Editing a minibinder against bacterial transaldolase

The target was a bacterial transaldolase, or possibly one domain of it: MLSPLEALAADAIVAQAVEFSELAPNIVVKIPATQVGIAAIEEATRRGVSVNVTVSFSVAQAVTAAAAIERGLAAREAEGHDTSAMGPVVTIMVGRLDDWIKQVVARDKIFLDPSALEWAGVAAFKHAYRIFQDRGYRARLLSAAFRNVHHWAEFVGGDVVVSPPFKWQALINASDYRVVPRMDVPVDPHYLEQLRRVPEFVRAYEVDGMTPAEFDEFGPTRKTLRQFLAADADLDALVRDILIPAP

The starting design was a minibinder of 93 residues: GEKISATATIEFNADGTLTISIKFFDSNGNLYMIIDLIFFINSKDEELEKEFEKLIDELEDLAKNGPDSPDFLEKLKEILKKLAEVFEKMAES

Computed backbone of the complex, before any changes:
Amino acid sequence: MLSPLEALAADAIVAQAVEFSELAPNIVVKIPATQVGIAAIEEATRRGVSVNVTVSFSVAQAVTAAAAIERGLAAREAEGHDTSAMGPVVTIMVGRLDDWIKQVVARDKIFLDPSALEWAGVAAFKHAYRIFQDRGYRARLLSAAFRNVHHWAEFVGGDVVVSPPFKWQALINASDYRVVPRMDVPVDPHYLEQLRRVPEFVRAYEVDGMTPAEFDEFGPTRKTLRQFLAADADLDALVRDILIPAP
Amino acid sequence: GEKISATATIEFNADGTLTISIKFFDSNGNLYMIIDLIFFINSKDEELEKEFEKLIDELEDLAKNGPDSPDFLEKLKEILKKLAEVFEKMAES
């Protein structure tokens, strides 16, 4: 439940999202999967914005965001608008979830098979994907923040957006790696069993593992939201690592 | 007091596109929205290149001055619209 201040914050985000989205067709509006962000995502979608949901790591975050998008689309359609050209996206930052789980395991000295630590993000992504398919959500999942080959290869064949970094594309093109459908291949049950020893993984993996009120305090969310980069960054000298895959 | 701050980044992508990414932070320092402007730069027109560089300088100045400017959001929207127009002209050449 949003407080009055949170509701005002959501309204402000929506107003800005609509205004920016209307400036040009090549503008992408991204909204974090936070408690306030979920409300903004729903209303911006109702108003015609194809939102890209970001700062999302857990199955609960992805599913809550997708449900909000679906409500926004339904409300917009009920108002007589065609939504067929809208392309909403829900990101799971699979590599950042892996980073967090590794940090928790090291911090809390949890004993497990270290090979399982490369699979937390994949497990969450595939679990969310099955839920999206079962519920007929129109938003597409996107895998981001890659750390290893599983963060794209395991999702081949799915109705998803995958954007492997250039270095990964080059390595694959230079190798004998065969690209085959793997989205329907479950994560090794041994790895899942090992990961379930980590309470933070269980929170991220279970569809009801956290409530919207808990999204903002989840470790990867807090870290990503609290960037302290100064507003004085030099635009001419700054280079970012976001890659857009070739058509 | 409550302030909005912003940072901007420019990324030249391997596929020949450029992404201008503007991150917005609330008064607590929490990210609340990102705006990406994605376009392809492939122009030898010196006037378009100068216009692009001017707009990037304006964007940097605006981001550094922050929301204390009473017309911050209006100026930002104007700059982004002009950047999109420059991109369209570059794509035509």

All the structures and binding effects described here were computed, and none was measured.

In the starting model, the binder's third strand ran alongside a target strand, with binder I34, D36 and I38 making backbone hydrogen bonds to target K30, V28 and N26. Binder D36 also formed a salt bridge with target K30. On a neighboring target helix, F20 was surrounded by the binder's F24, M33, I35, L76, K77 and L80.

The first variant, N13->D, put a negative charge on the binder's first strand, where the asparagine had no lasting contact with the target. Under this edit, the predicted interface became neither stronger nor weaker. The binder shifted, but the aspartate found no regular partner either, and the starting design remained the running best.

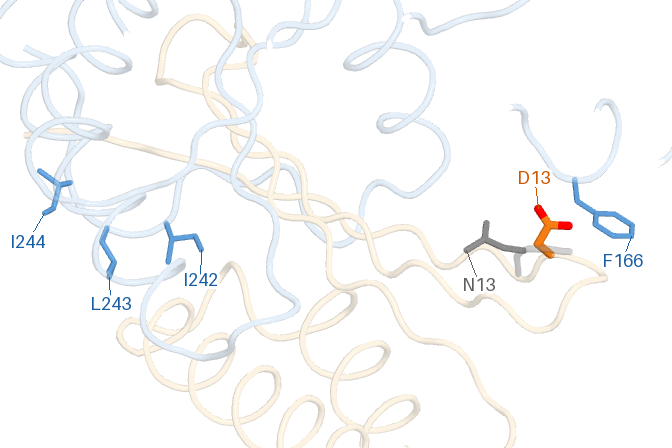
N13->D near target F166, I242, L243 and I244, with the old side chain in gray, the new one in orange and target residues in blue. The close-ups each come from a single predicted structure, whose polar contacts are dashed; a bond that most other predictions lack is treated as absent in the text.

A6->N replaced another first-strand residue that lacked a stable target contact. Introducing it brought a decline in predicted binding. The asparagine did not engage the target, and although binder K23 gained a salt bridge with target D232, the contacts did not explain the decline.

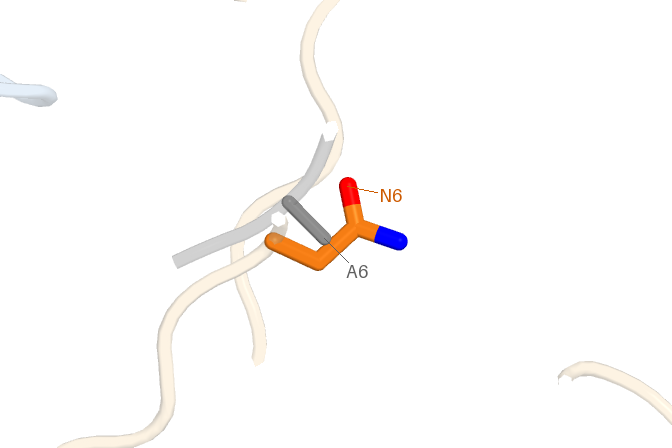
A6->N, with no target residue close enough to be drawn.

E60->S removed a glutamate in the binder's first helix that sat close to the like charge of target D236. For this variant, the computed affinity declined. The serine hydrogen-bonded to D236, and binder I10, E53 and I56 picked up target L238, L243 and V239. These changes looked favorable, so the cost presumably lay outside the visible contacts, perhaps in serine's weaker preference for helices.

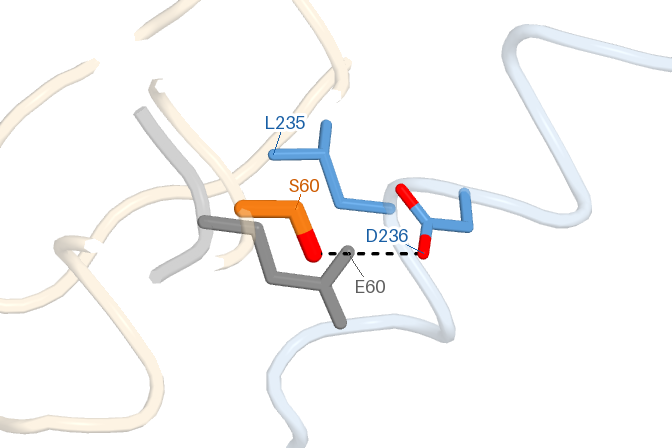
E60->S beside target L235 and D236, with the old binder laid onto the new pose.

N13->S in the first strand came together with L59->S in the first helix. Neither original residue consistently touched the target. Modelled binding after these edits deteriorated. Binder S13 only grazed target F166, and S59 stayed unengaged. Losing a leucine may have loosened the binder's own core, though the effects of the two edits could not be separated.

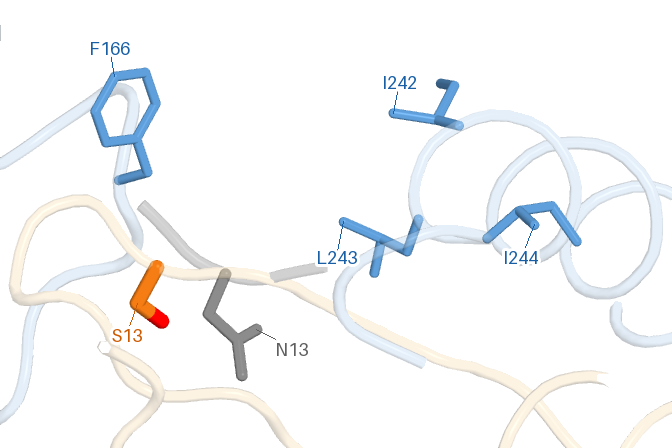
N13->S with target F166, I242, L243 and I244.

F25->W enlarged a second-strand ring that had no settled contact with the target. Under this edit, the modelled interface became weaker. The tryptophan lay against target L225, F228 and L229, and binder I56 reached target V239. The larger ring may have been awkward to accommodate, but the added contacts offered no clear reason for the loss.

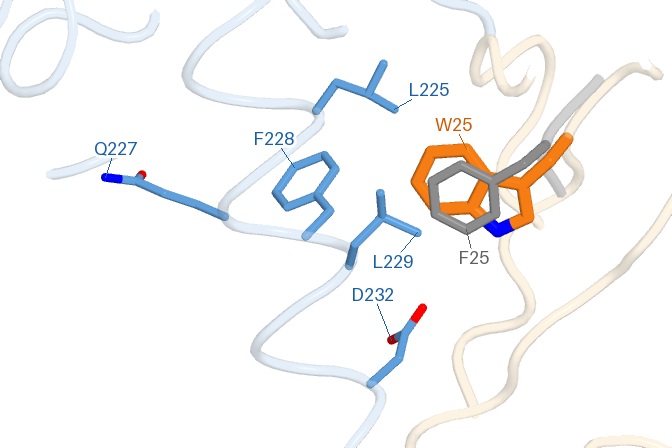
F25->W with target L225, Q227, F228, L229 and D232.

L31->Y changed a binder loop residue that rested on target P32 and L225. What came of it was a large decline in predicted binding. The tyrosine kept P32 but exchanged L225 for target F228, and the binder moved. This nonpolar patch probably suited a compact leucine better than a long ring with a polar tip.

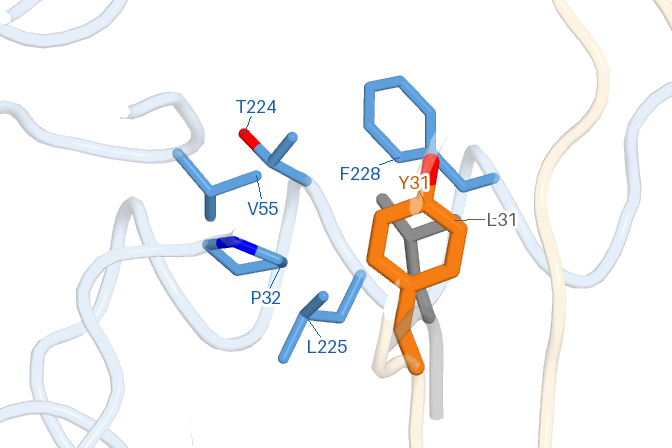
L31->Y among target P32, V55, T224, L225 and F228.

F24->W altered the second-strand phenylalanine that leaned on target F20. For this variant, the predicted affinity fell steeply. The binder could no longer be placed reliably, so there were no new contacts to interpret. One plausible reason is that the cluster around F20 had no room for a bigger ring.

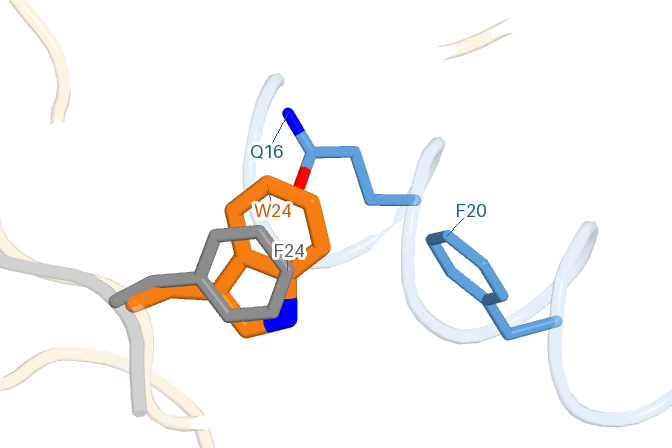
F24->W beside target Q16 and F20.

F25->Y was paired with L73->I. Binder F25 had no regular target partner, while L73, in the second helix, just brushed target Q16 and F20. Computed binding after these edits remained comparable, and neither was kept. The pose changed, Y25 met target F228, and I73 stayed as peripheral as the leucine. As with tryptophan, a new contact at position 25 came without an evident benefit.

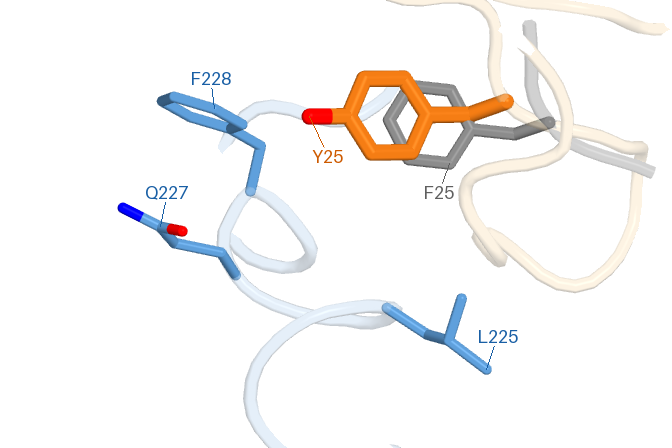
F25->Y with target L225, Q227 and F228.

L37->M edited the third strand, where the leucine sat against target N26 and I27. Under this edit, the predicted interface became stronger, and the variant became the running best. Methionine kept the same partners, while binder K81 gained a contact with target L23. Its flexible, unbranched chain may have let the neighboring surfaces settle together more comfortably.

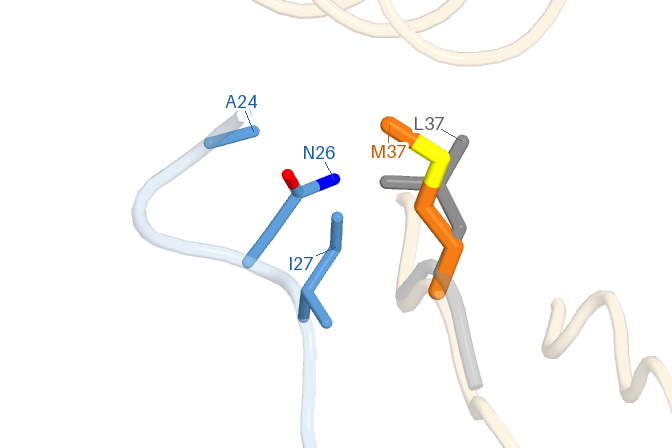
L37->M beside target A24, N26 and I27.

On that background came Y32->L and F87->D. Binder Y32, in the third strand, had touched target I13 and Q16 and hydrogen-bonded to the latter, while F87, in the second helix, had rested on target N26. Introducing both gave an improvement in predicted binding, and they joined M37 in the running best. L32 lay against target A9 and I13, and D87 only skimmed N26.

The binder also repositioned. Its F12, A14 and M33 lost contact with target I242, F166 and F20, respectively. In exchange, binder A6 and A8 made backbone hydrogen bonds with target R240 and L238, and binder I4 met target I244. This second stretch of strand pairing was a likely source of the gain, although neither edit could be credited alone.

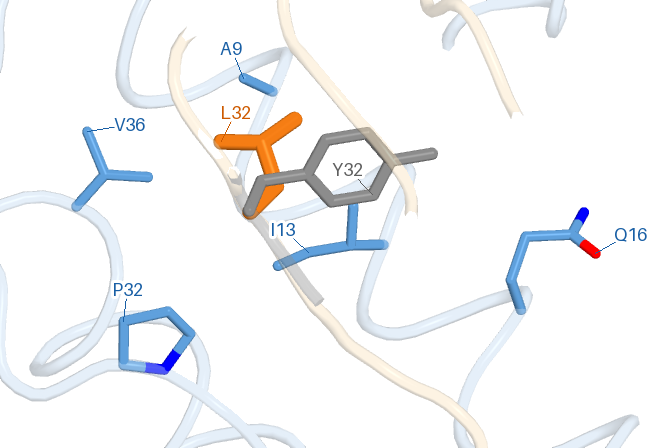
Y32->L with target A9, I13, Q16, P32 and V36.

The next variant combined D57->Q, at a first-helix position without a lasting target contact, and L80->F, where the second helix met target F20. Its modelled affinity declined. Q57 remained unengaged, F80 still touched F20, and binder K77 gained packing against target E19. However, binder A6 and A8 lost their backbone bonds, and T9 left target A237. The bulkier F80 may have disturbed that pairing, though Q57 could also have contributed.

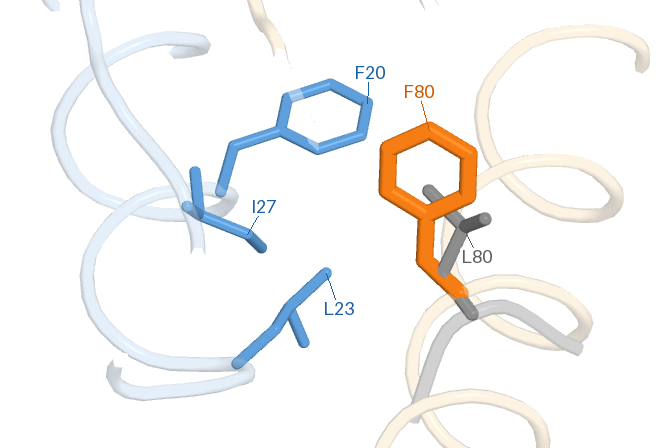
L80->F beside target F20, L23 and I27.

K23->F replaced a second-strand lysine that lay along target F228. Predicted binding after this edit deteriorated. The phenylalanine also touched F228, but the binder moved, bringing its F12 onto target V239 and I242 and its E53 onto target I244. The first-strand backbone bonds and the binder's I4 contact disappeared, and the new packing apparently did not make up for them.

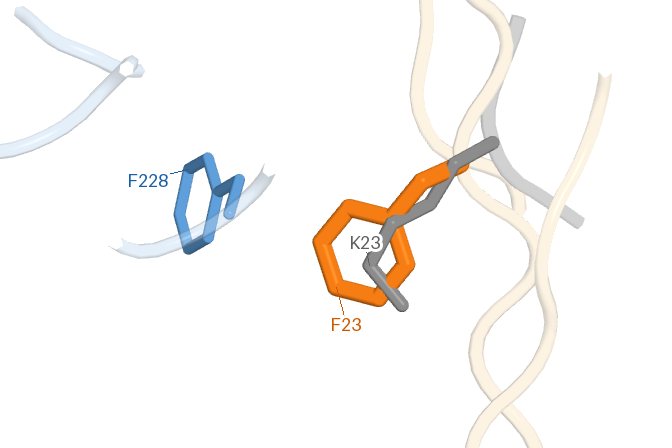
K23->F beside target F228.

F72->V shrank a second-helix residue that pressed against target R240. Under this edit, the computed interface became neither stronger nor weaker, so the running best stood. Valine hardly reached R240, but the backbone of binder G66 hydrogen-bonded to it. Binder F24 traded target Q16 for I13, while binder M33 and M37 lost target I31 and N26. The gains and losses may have roughly cancelled.

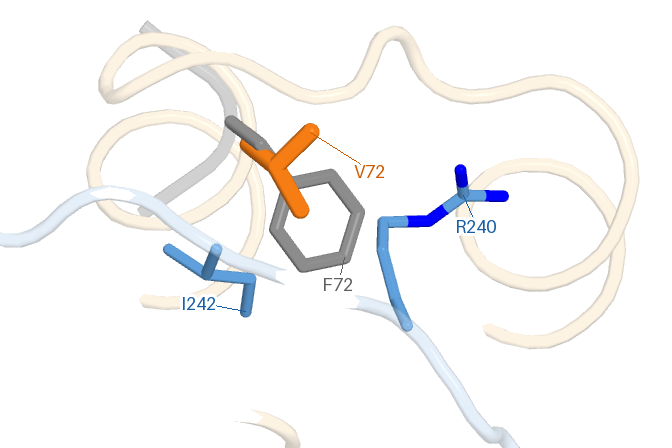
F72->V with target R240 and I242.

I35->V trimmed a third-strand residue that touched target F20 and V29. Introducing it produced no real shift in predicted binding, and it was not kept. Valine let go of V29 but held F20, suggesting that a smaller, strand-friendly hydrophobic residue was enough here.

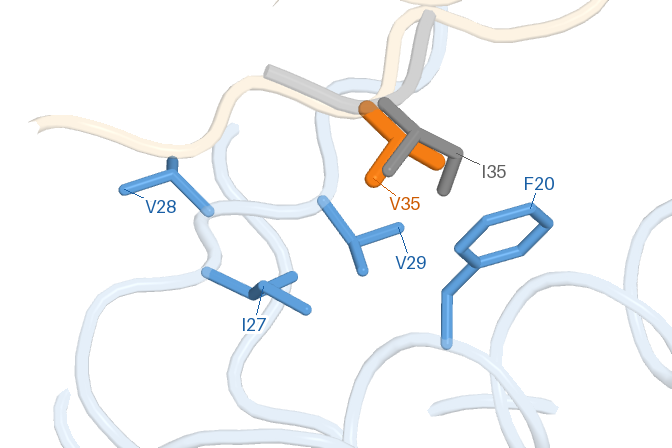
I35->V with target F20, I27, V28 and V29.

D87->S changed the second-helix aspartate that only lightly touched target N26. For this variant, the predicted affinity declined. Serine had no stable target contact, and the pose moved. Binder M33 and L76 regained target F20 and binder K77 settled against target E19, but the first-strand backbone bonds and the I4 contact were lost. Position 87 seemed to influence how the whole binder sat, by a route its own contacts did not reveal.

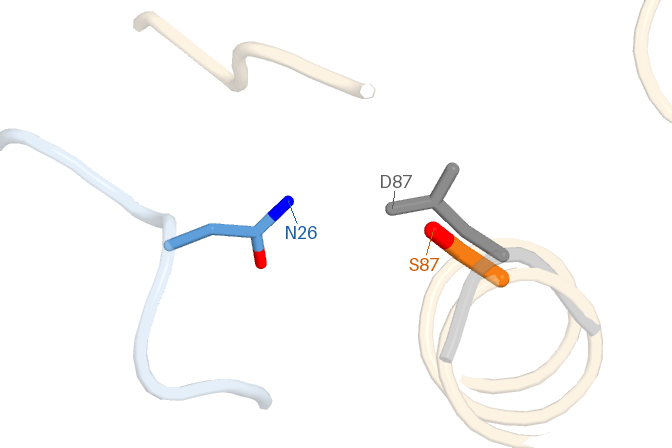
D87->S beside target N26.

The best design overall carried Y32->L, L37->M and F87->D. It had a confidently modelled interface and was predicted to bind far better than the start: GEKISATATIEFNADGTLTISIKFFDSNGNLLMIIDMIFFINSKDEELEKEFEKLIDELEDLAKNGPDSPDFLEKLKEILKKLAEVDEKMAES

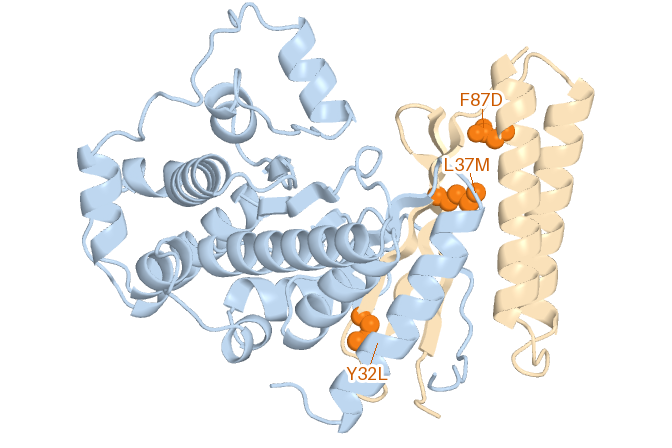
The final complex, with the target in pale blue, the binder in pale orange and the side chains that differ from the start as orange spheres.

Against this target, the predictions favored backbone pairing along two stretches: binder I34, D36 and I38 with target K30, V28 and N26, and binder A6 and A8 with target R240 and L238. Every variant that lost the second stretch fared worse, even as it gained side-chain contacts elsewhere.

Around that framework, the favored design placed hydrophobic F24, I35 and L80 against target F20, with valine tolerated at 35, and leucine at 31 against target P32 and L225. Flexible methionine was preferred at 37, as was the combination of leucine at 32 and aspartate at 87. Acidic D36 and basic K77 formed salt bridges with target K30 and E19, though neither was edited.

The predictions argued most strongly against tryptophan at binder position 24 and tyrosine at 31. They also disfavored phenylalanine at 23, tryptophan at 25, asparagine at 6 and serine at 60 or 87. Overall, they favored side chains that fit the existing space and left both strands paired over bulkier ones that offered more surface.